How does a binder cover exposed hydrophobic side chains while also satisfying the carboxylates around them? That is the problem at this site on a Streptomyces 4'-phosphopantetheinyl transferase family protein, and the binder here is a nanobody. All structures and binding outcomes below are computational estimates, and none has been measured.

Target: MGIDAEESAPLPEGVLDLVALPPERDLVERLGAQSDAVAWDRLLFSCKEAVYKVWFPLAQRMLGFDGARIDIDSRGFFSAWFLVPPPRAAGAPVPRLTGRWLHRDGLILTAIALPLSVSGSPVRATHTRAPSRALLGTEKR

Starting nanobody: EVQLVESGGGLVQAGGSLRLSCVASGIEYGPFYGAWYRQPPGNERDWVATIVWGKTKYADSVKGRFTVSRDNAKNTLYLQMNSLEPEDTATYYCWDWKRKIWGQGTLVTVSS

Predicted complex (target, then binder):
């Protein structure tokens, strides 16, 4: 499971350019034209944080912001497609994740739950926590 | 409990250089959705530079002169400022933009 929470406020100047792929910038612009009630750039970032929190326990290595493409709908769903070799769960590749988002009381929440096998409870939440990208962003440049 | 502490500010002649540091303490998951801002006297706080996952972005006014970097072993964000101009005079702030935590600021004065 991957969860992220943000205050609903725009990303700092310059940050969207660093986290968003070109189609994701178009997505943020389109959503913003439909509604200004949600900080859509912050939501995109939160989706990528949630994806990373699923990725890290499975892959045990860094995932760049360009390693997954996010799509967001206005009804509280988002999807992510891995653009790198996908992680594996229960011996199978997981090329795509789906998640939910919500905006309430000035907060943005994103959540991804991996489906388990057909014999399990596929939406049962786990309390596995991946470190934040800040903790894993130990790169020097 | 997370605290960001800037240091390295001071008085410098135009054309000179300074290196600012921002040290994070009390972290569970680090301060380093990091950005540098500056507030010139009597003005609003302006964005200077951001580093995210080793990628950097700069305000046009500082491109080519300022470099942001990170030393994760020391939990420290740096801003190297070269070719300083009087208009760079400001209080410089380190900011964790995910946690919305500011440092106390460090004053940089560039004399002509």

Numbering runs sequentially along each chain, without an antibody scheme. At the start, the binder's CDR2 covers target Val15, Leu18, Tyr52, Met62 and Phe65, while Trp95 and Trp97 in CDR3 meet target Pro12. Binder Tyr33 in CDR1 lies against target Phe45 and Glu49, and lysines in CDR2 and CDR3 pair with the target's acids.

For K55I/K98Q, predicted binding deteriorates relative to the starting design, which remains the running best. Binder Lys55 originally forms a salt bridge with target Asp66, and Lys98 with target Asp4, Glu6 and Glu49, though it sits near the like charge of target Lys53. Losing those pairings may be the cost, but the mutant cannot be placed reliably, so its contacts are unknown.

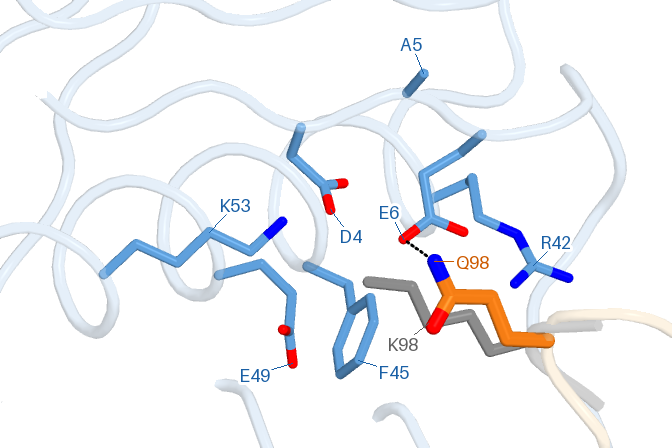
K98Q is shown with the old side chain gray, the new one orange and target residues, including Asp4, Glu6 and Glu49, blue. Only one of the repeated predictions is pictured each time, with dashes for its possible hydrogen bonds; only those that persist from model to model count as bonds in the text.

The mutant W53R/K55L is predicted to be affinity-enhancing, and becomes the running best. In CDR2, Arg53 keeps the tryptophan's contacts with target Tyr52, Met62 and Phe65, adding a salt bridge to Glu49 and hydrogen bonds to the backbone of Lys48 and Leu63. Binder Leu55 trades the Asp66 salt bridge for contact with target Leu18 and Phe65. Both plausibly suit this mixed surface, arginine through its greasy stem and charged tip, but their contributions cannot be separated.

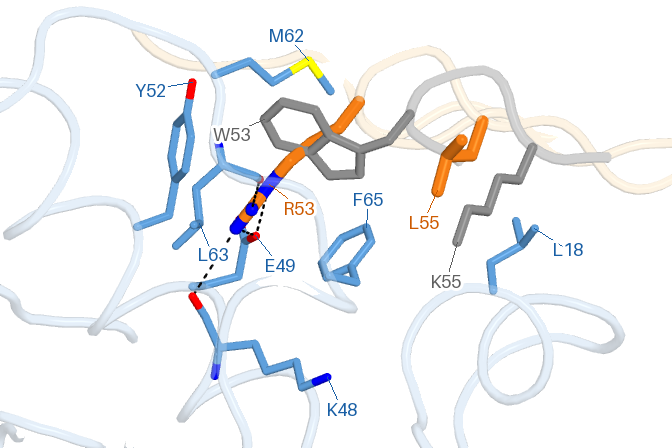
W53R/K55L is shown with target residues including Leu18, Glu49, Tyr52 and Phe65.

With T56I/K100N, the modelled complex seems far more tightly bound, and both substitutions carry forward. Binder position 56 in CDR2 only grazes target Leu18 before and after. In CDR3, Asn100 stays against target Glu7, replacing the lysine's salt bridge with a hydrogen bond. These modest changes do not explain so large a gain.

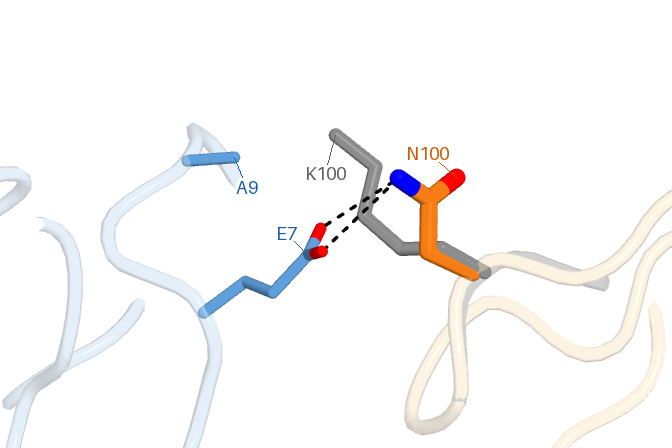
K100N is shown beside target Glu7 and Ala9.

Built from the running best, I56V/K57F is predicted to be a much weaker binder. In CDR2, Lys57 lies along target Gly14 and Leu18 and pairs with Asp17, whereas phenylalanine keeps only Leu18. Val56 makes no stable contact. The binder's Trp47 also loses its packing against target Glu13 and Gly14, and Thr50 its hydrogen bond to the Glu13 backbone, suggesting a looser hold on that target loop.

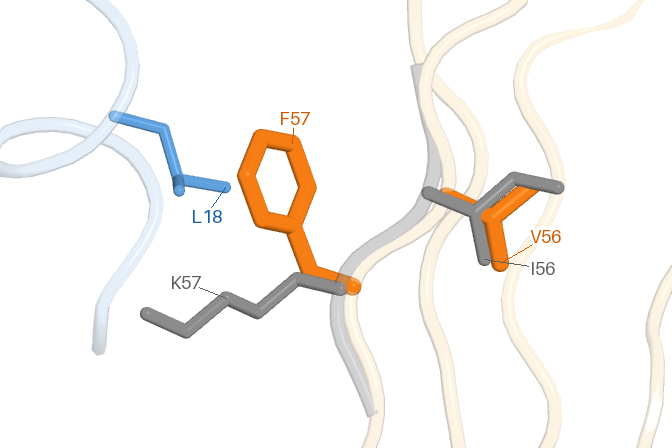
I56V/K57F is shown near target Leu18, with the old binder overlaid on the new pose.

The binder is changed by V52M/K98I, and the computed result is impaired binding. Met52 in CDR2 retains target Val15, Leu18 and Phe65 and adds Val19. Ile98 reaches target Phe45 but gives up the salt bridges to Asp4 and Glu6, and binder Thr50 again loses its hydrogen bond. Extra hydrophobic contact apparently fails to repay the polar losses, though either substitution could be responsible.

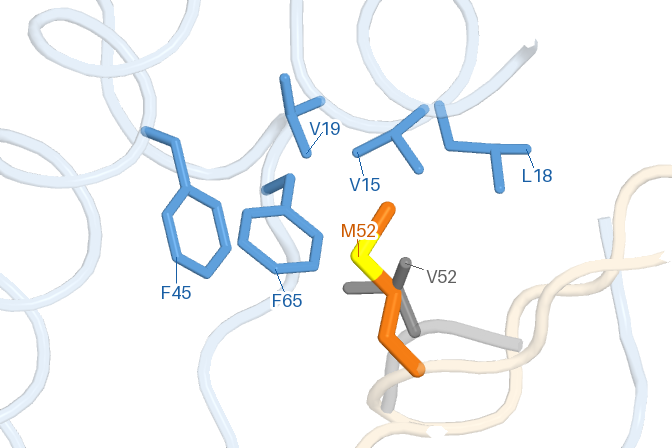
V52M is shown among target Val15, Leu18, Val19, Phe45 and Phe65, with the old binder overlaid on the new pose.

For W97I, predicted binding deteriorates sharply against the running best. Binder Trp97 spans target Leu11, Pro12, Val15 and Phe45. Isoleucine keeps Val15, Phe45 and the backbone hydrogen bond to target Arg42, but no longer reaches Leu11 or Pro12, and some CDR2 contacts rearrange. The broad indole ring probably bridges the target's loop and helices in a way the smaller side chain cannot.

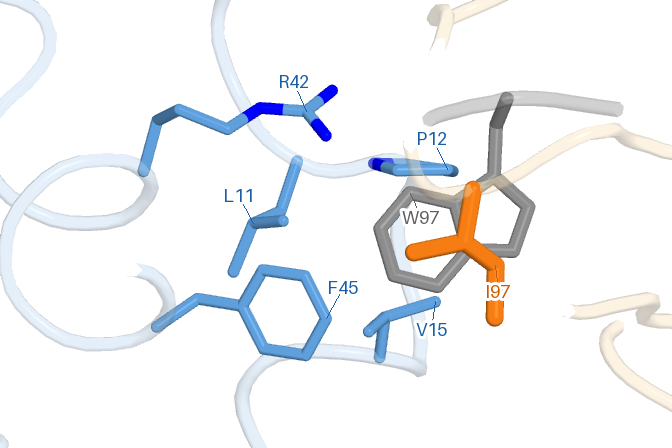
W97I is shown with target Leu11, Pro12, Val15, Arg42 and Phe45.

The mutant Y33V/K57M is computed to be strongly affinity-reducing. Binder Tyr33 rests against target Phe45 and hydrogen-bonds to Glu49, while valine holds neither. Met57 still lies along target Gly14, Asp17 and Leu18 but cannot form the salt bridge. The missing ring, the missing charge or both could account for the drop.

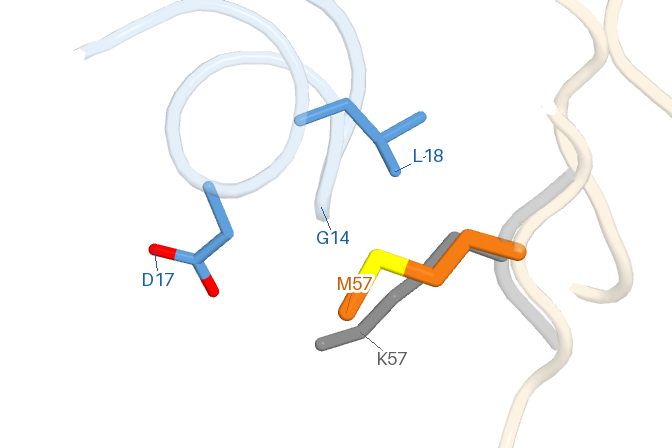
K57M is shown beside target Gly14, Asp17 and Leu18.

With T50S, the predicted complex seems more tightly bound, giving a new running best. Serine at this CDR2 position keeps threonine's hydrogen bond to the backbone of target Glu13. Framework Tyr37 gains a hydrogen bond to Glu13, while binder Val52 loses touch with target Val15. Removing a methyl group may let the target loop settle more favorably against the framework.

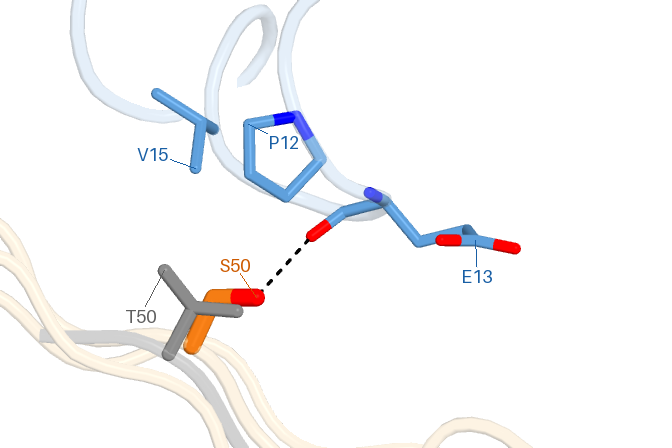
T50S is shown with target Pro12, Glu13 and Val15.

Made from that running best, W97Q/K98N is expected to be a far weaker binder. It removes both the CDR3 ring that covers target Leu11, Pro12, Val15 and Phe45 and the charge that pairs with Asp4 and Glu6. No trustworthy binding geometry emerges for the mutant, but the result agrees with W97I on the value of the tryptophan.

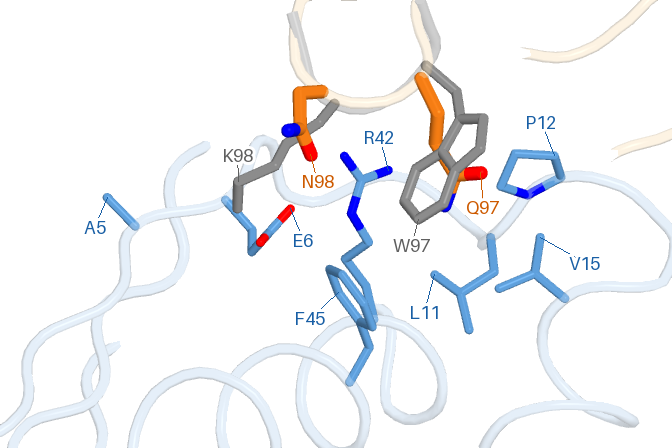
W97Q/K98N is overlaid on the earlier design's pose, near target residues including Glu6, Pro12 and Phe45.

The binder is changed by G54D, with essentially no net effect on predicted binding. Neither glycine nor aspartate at this CDR2 position engages the target consistently, which fits the result. The running best keeps its glycine.

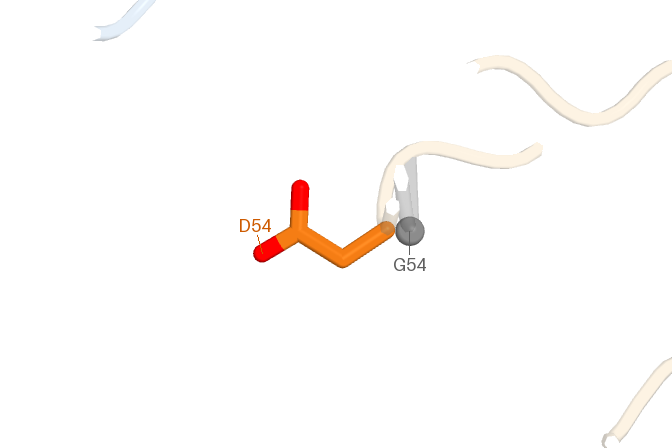
G54D is shown with no target residue close enough to draw.

For G34M/G54D, predicted binding improves, and both substitutions join the running best. Neither position has a lasting target contact before or after. Elsewhere, binder Lys98 gains a hydrogen bond to the backbone of target Ala5, and Val52 exchanges target Leu18 for Val15. Since G54D alone is neutral, Met34 in CDR1 is implicated, by itself or together with Asp54, perhaps through packing within the nanobody.

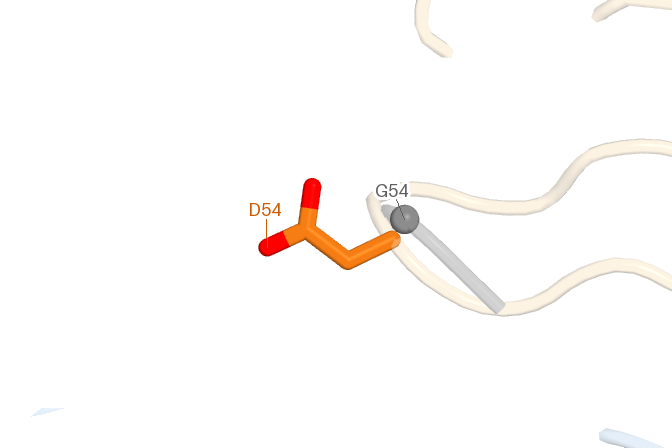
G54D is shown with the old binder overlaid on the new pose and no target residue within drawing distance.

The mutant F32I/Y33F is classed as affinity-neutral in the prediction and is not kept. Binder position 32 stays off the interface, while Phe33 retains contact with target Phe45 and Glu49 without the tyrosine's hydrogen bond. Binder Arg53 also loses its bond to target Leu63 at no evident net cost. The ring at 33 therefore seems to matter more than its hydroxyl.

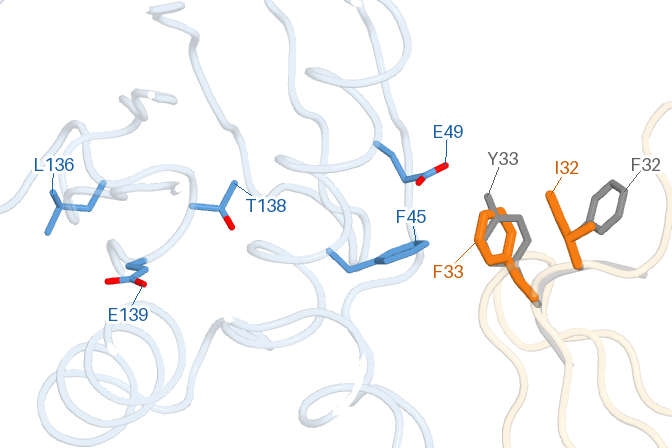
F32I/Y33F is shown with target residues including Phe45, Glu49 and Leu136.

With K98Y, the modelled complex seems about as tightly bound, so the lysine stays. Tyr98 gives up the salt bridges but hydrogen-bonds to target Asp4 and leans against Glu6 and Phe45. A positive charge is thus apparently dispensable here if the replacement combines reach, packing and a polar tip. The earlier glutamine, isoleucine and asparagine each came with another substitution, so their individual costs are unknown.

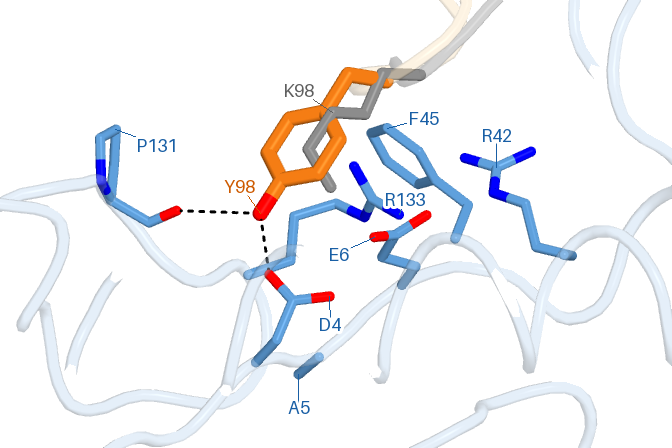
K98Y is shown with target residues including Asp4, Glu6 and Phe45.

Built from the running best, S50Y/I56L is predicted to be the weaker binder. Tyr50 contacts target Pro12 and Val15 in place of serine's hydrogen bond to the Glu13 backbone, and Leu56 loses the faint contact with target Leu18. The pose shifts, and framework Trp47 lets go of target Glu13 and Gly14. Tyrosine may be too bulky here, which would fit the gain from T50S.

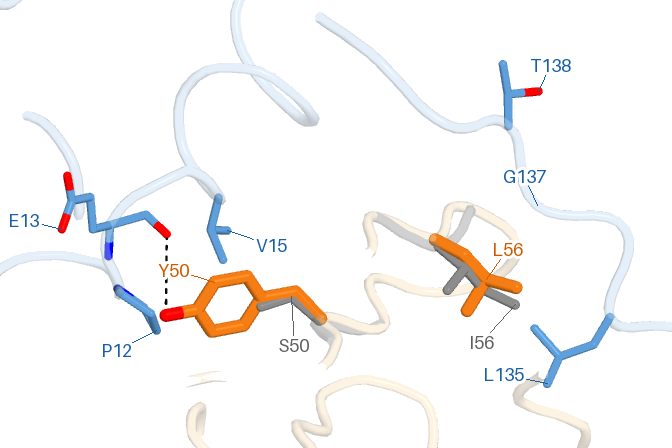
S50Y/I56L is shown near target residues including Pro12, Glu13 and Val15, with the old binder overlaid on the new pose.

The binder is changed by Y29T/N100D, and computed binding shows no appreciable change, so neither is kept. Thr29 in CDR1 just brushes target Arg133, where tyrosine had no regular contact. Asp100 loses asparagine's hydrogen bond to target Glu7 and puts a like charge beside it. The contacts do not explain this tolerance, but it argues against that bond being the source of the T56I/K100N gain.

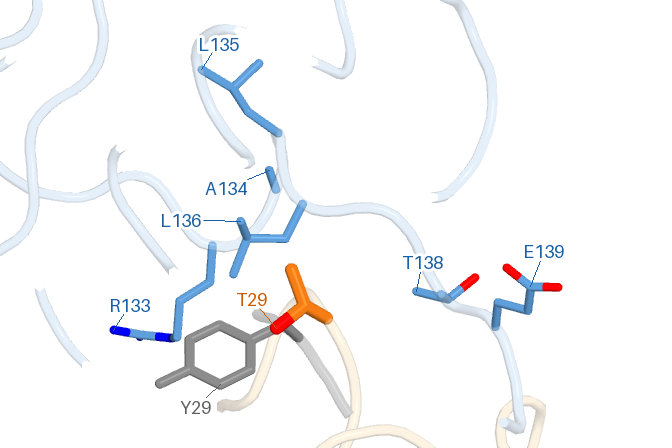
Y29T is shown with target residues including Arg133, Leu135 and Glu139.

The best design overall carries G34M/T50S/W53R/G54D/K55L/T56I/K100N. It has a confidently modelled interface and is predicted to bind far better than the start.

Final nanobody: EVQLVESGGGLVQAGGSLRLSCVASGIEYGPFYMAWYRQPPGNERDWVASIVRDLIKYADSVKGRFTVSRDNAKNTLYLQMNSLEPEDTATYYCWDWKRNIWGQGTLVTVSS

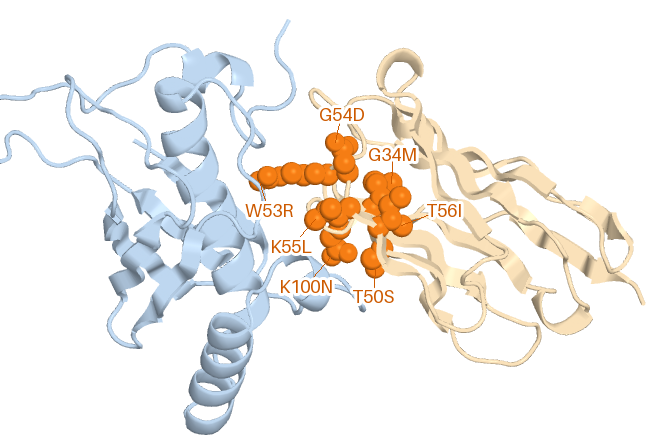
The whole final complex is shown with the target pale blue, the binder pale orange and side chains that differ from the start as orange spheres.

For this target, the predictions favor a binder with Trp97 spread across target Leu11, Pro12, Val15 and Phe45, and probably an aromatic ring at 33 against Phe45 and Glu49. In CDR2, they favor hydrophobic Val52 and Leu55 over the target's Val15, Leu18 and Phe65 patch, with Arg53 and Lys57 packing while they reach target Glu49 and Asp17, although this evidence comes from paired substitutions. A small hydroxyl side chain at binder position 50 suits target Glu13, alongside framework Tyr37 and Trp47. Binder position 98 accepts lysine or tyrosine facing target Asp4 and Glu6, and the T56I/K100N and G34M/G54D pairs are worth keeping even though direct contacts explain them poorly. The changes to avoid are shrinking Trp97 and, less certainly, removing the ring at 33, neutralizing Lys57 or crowding position 50.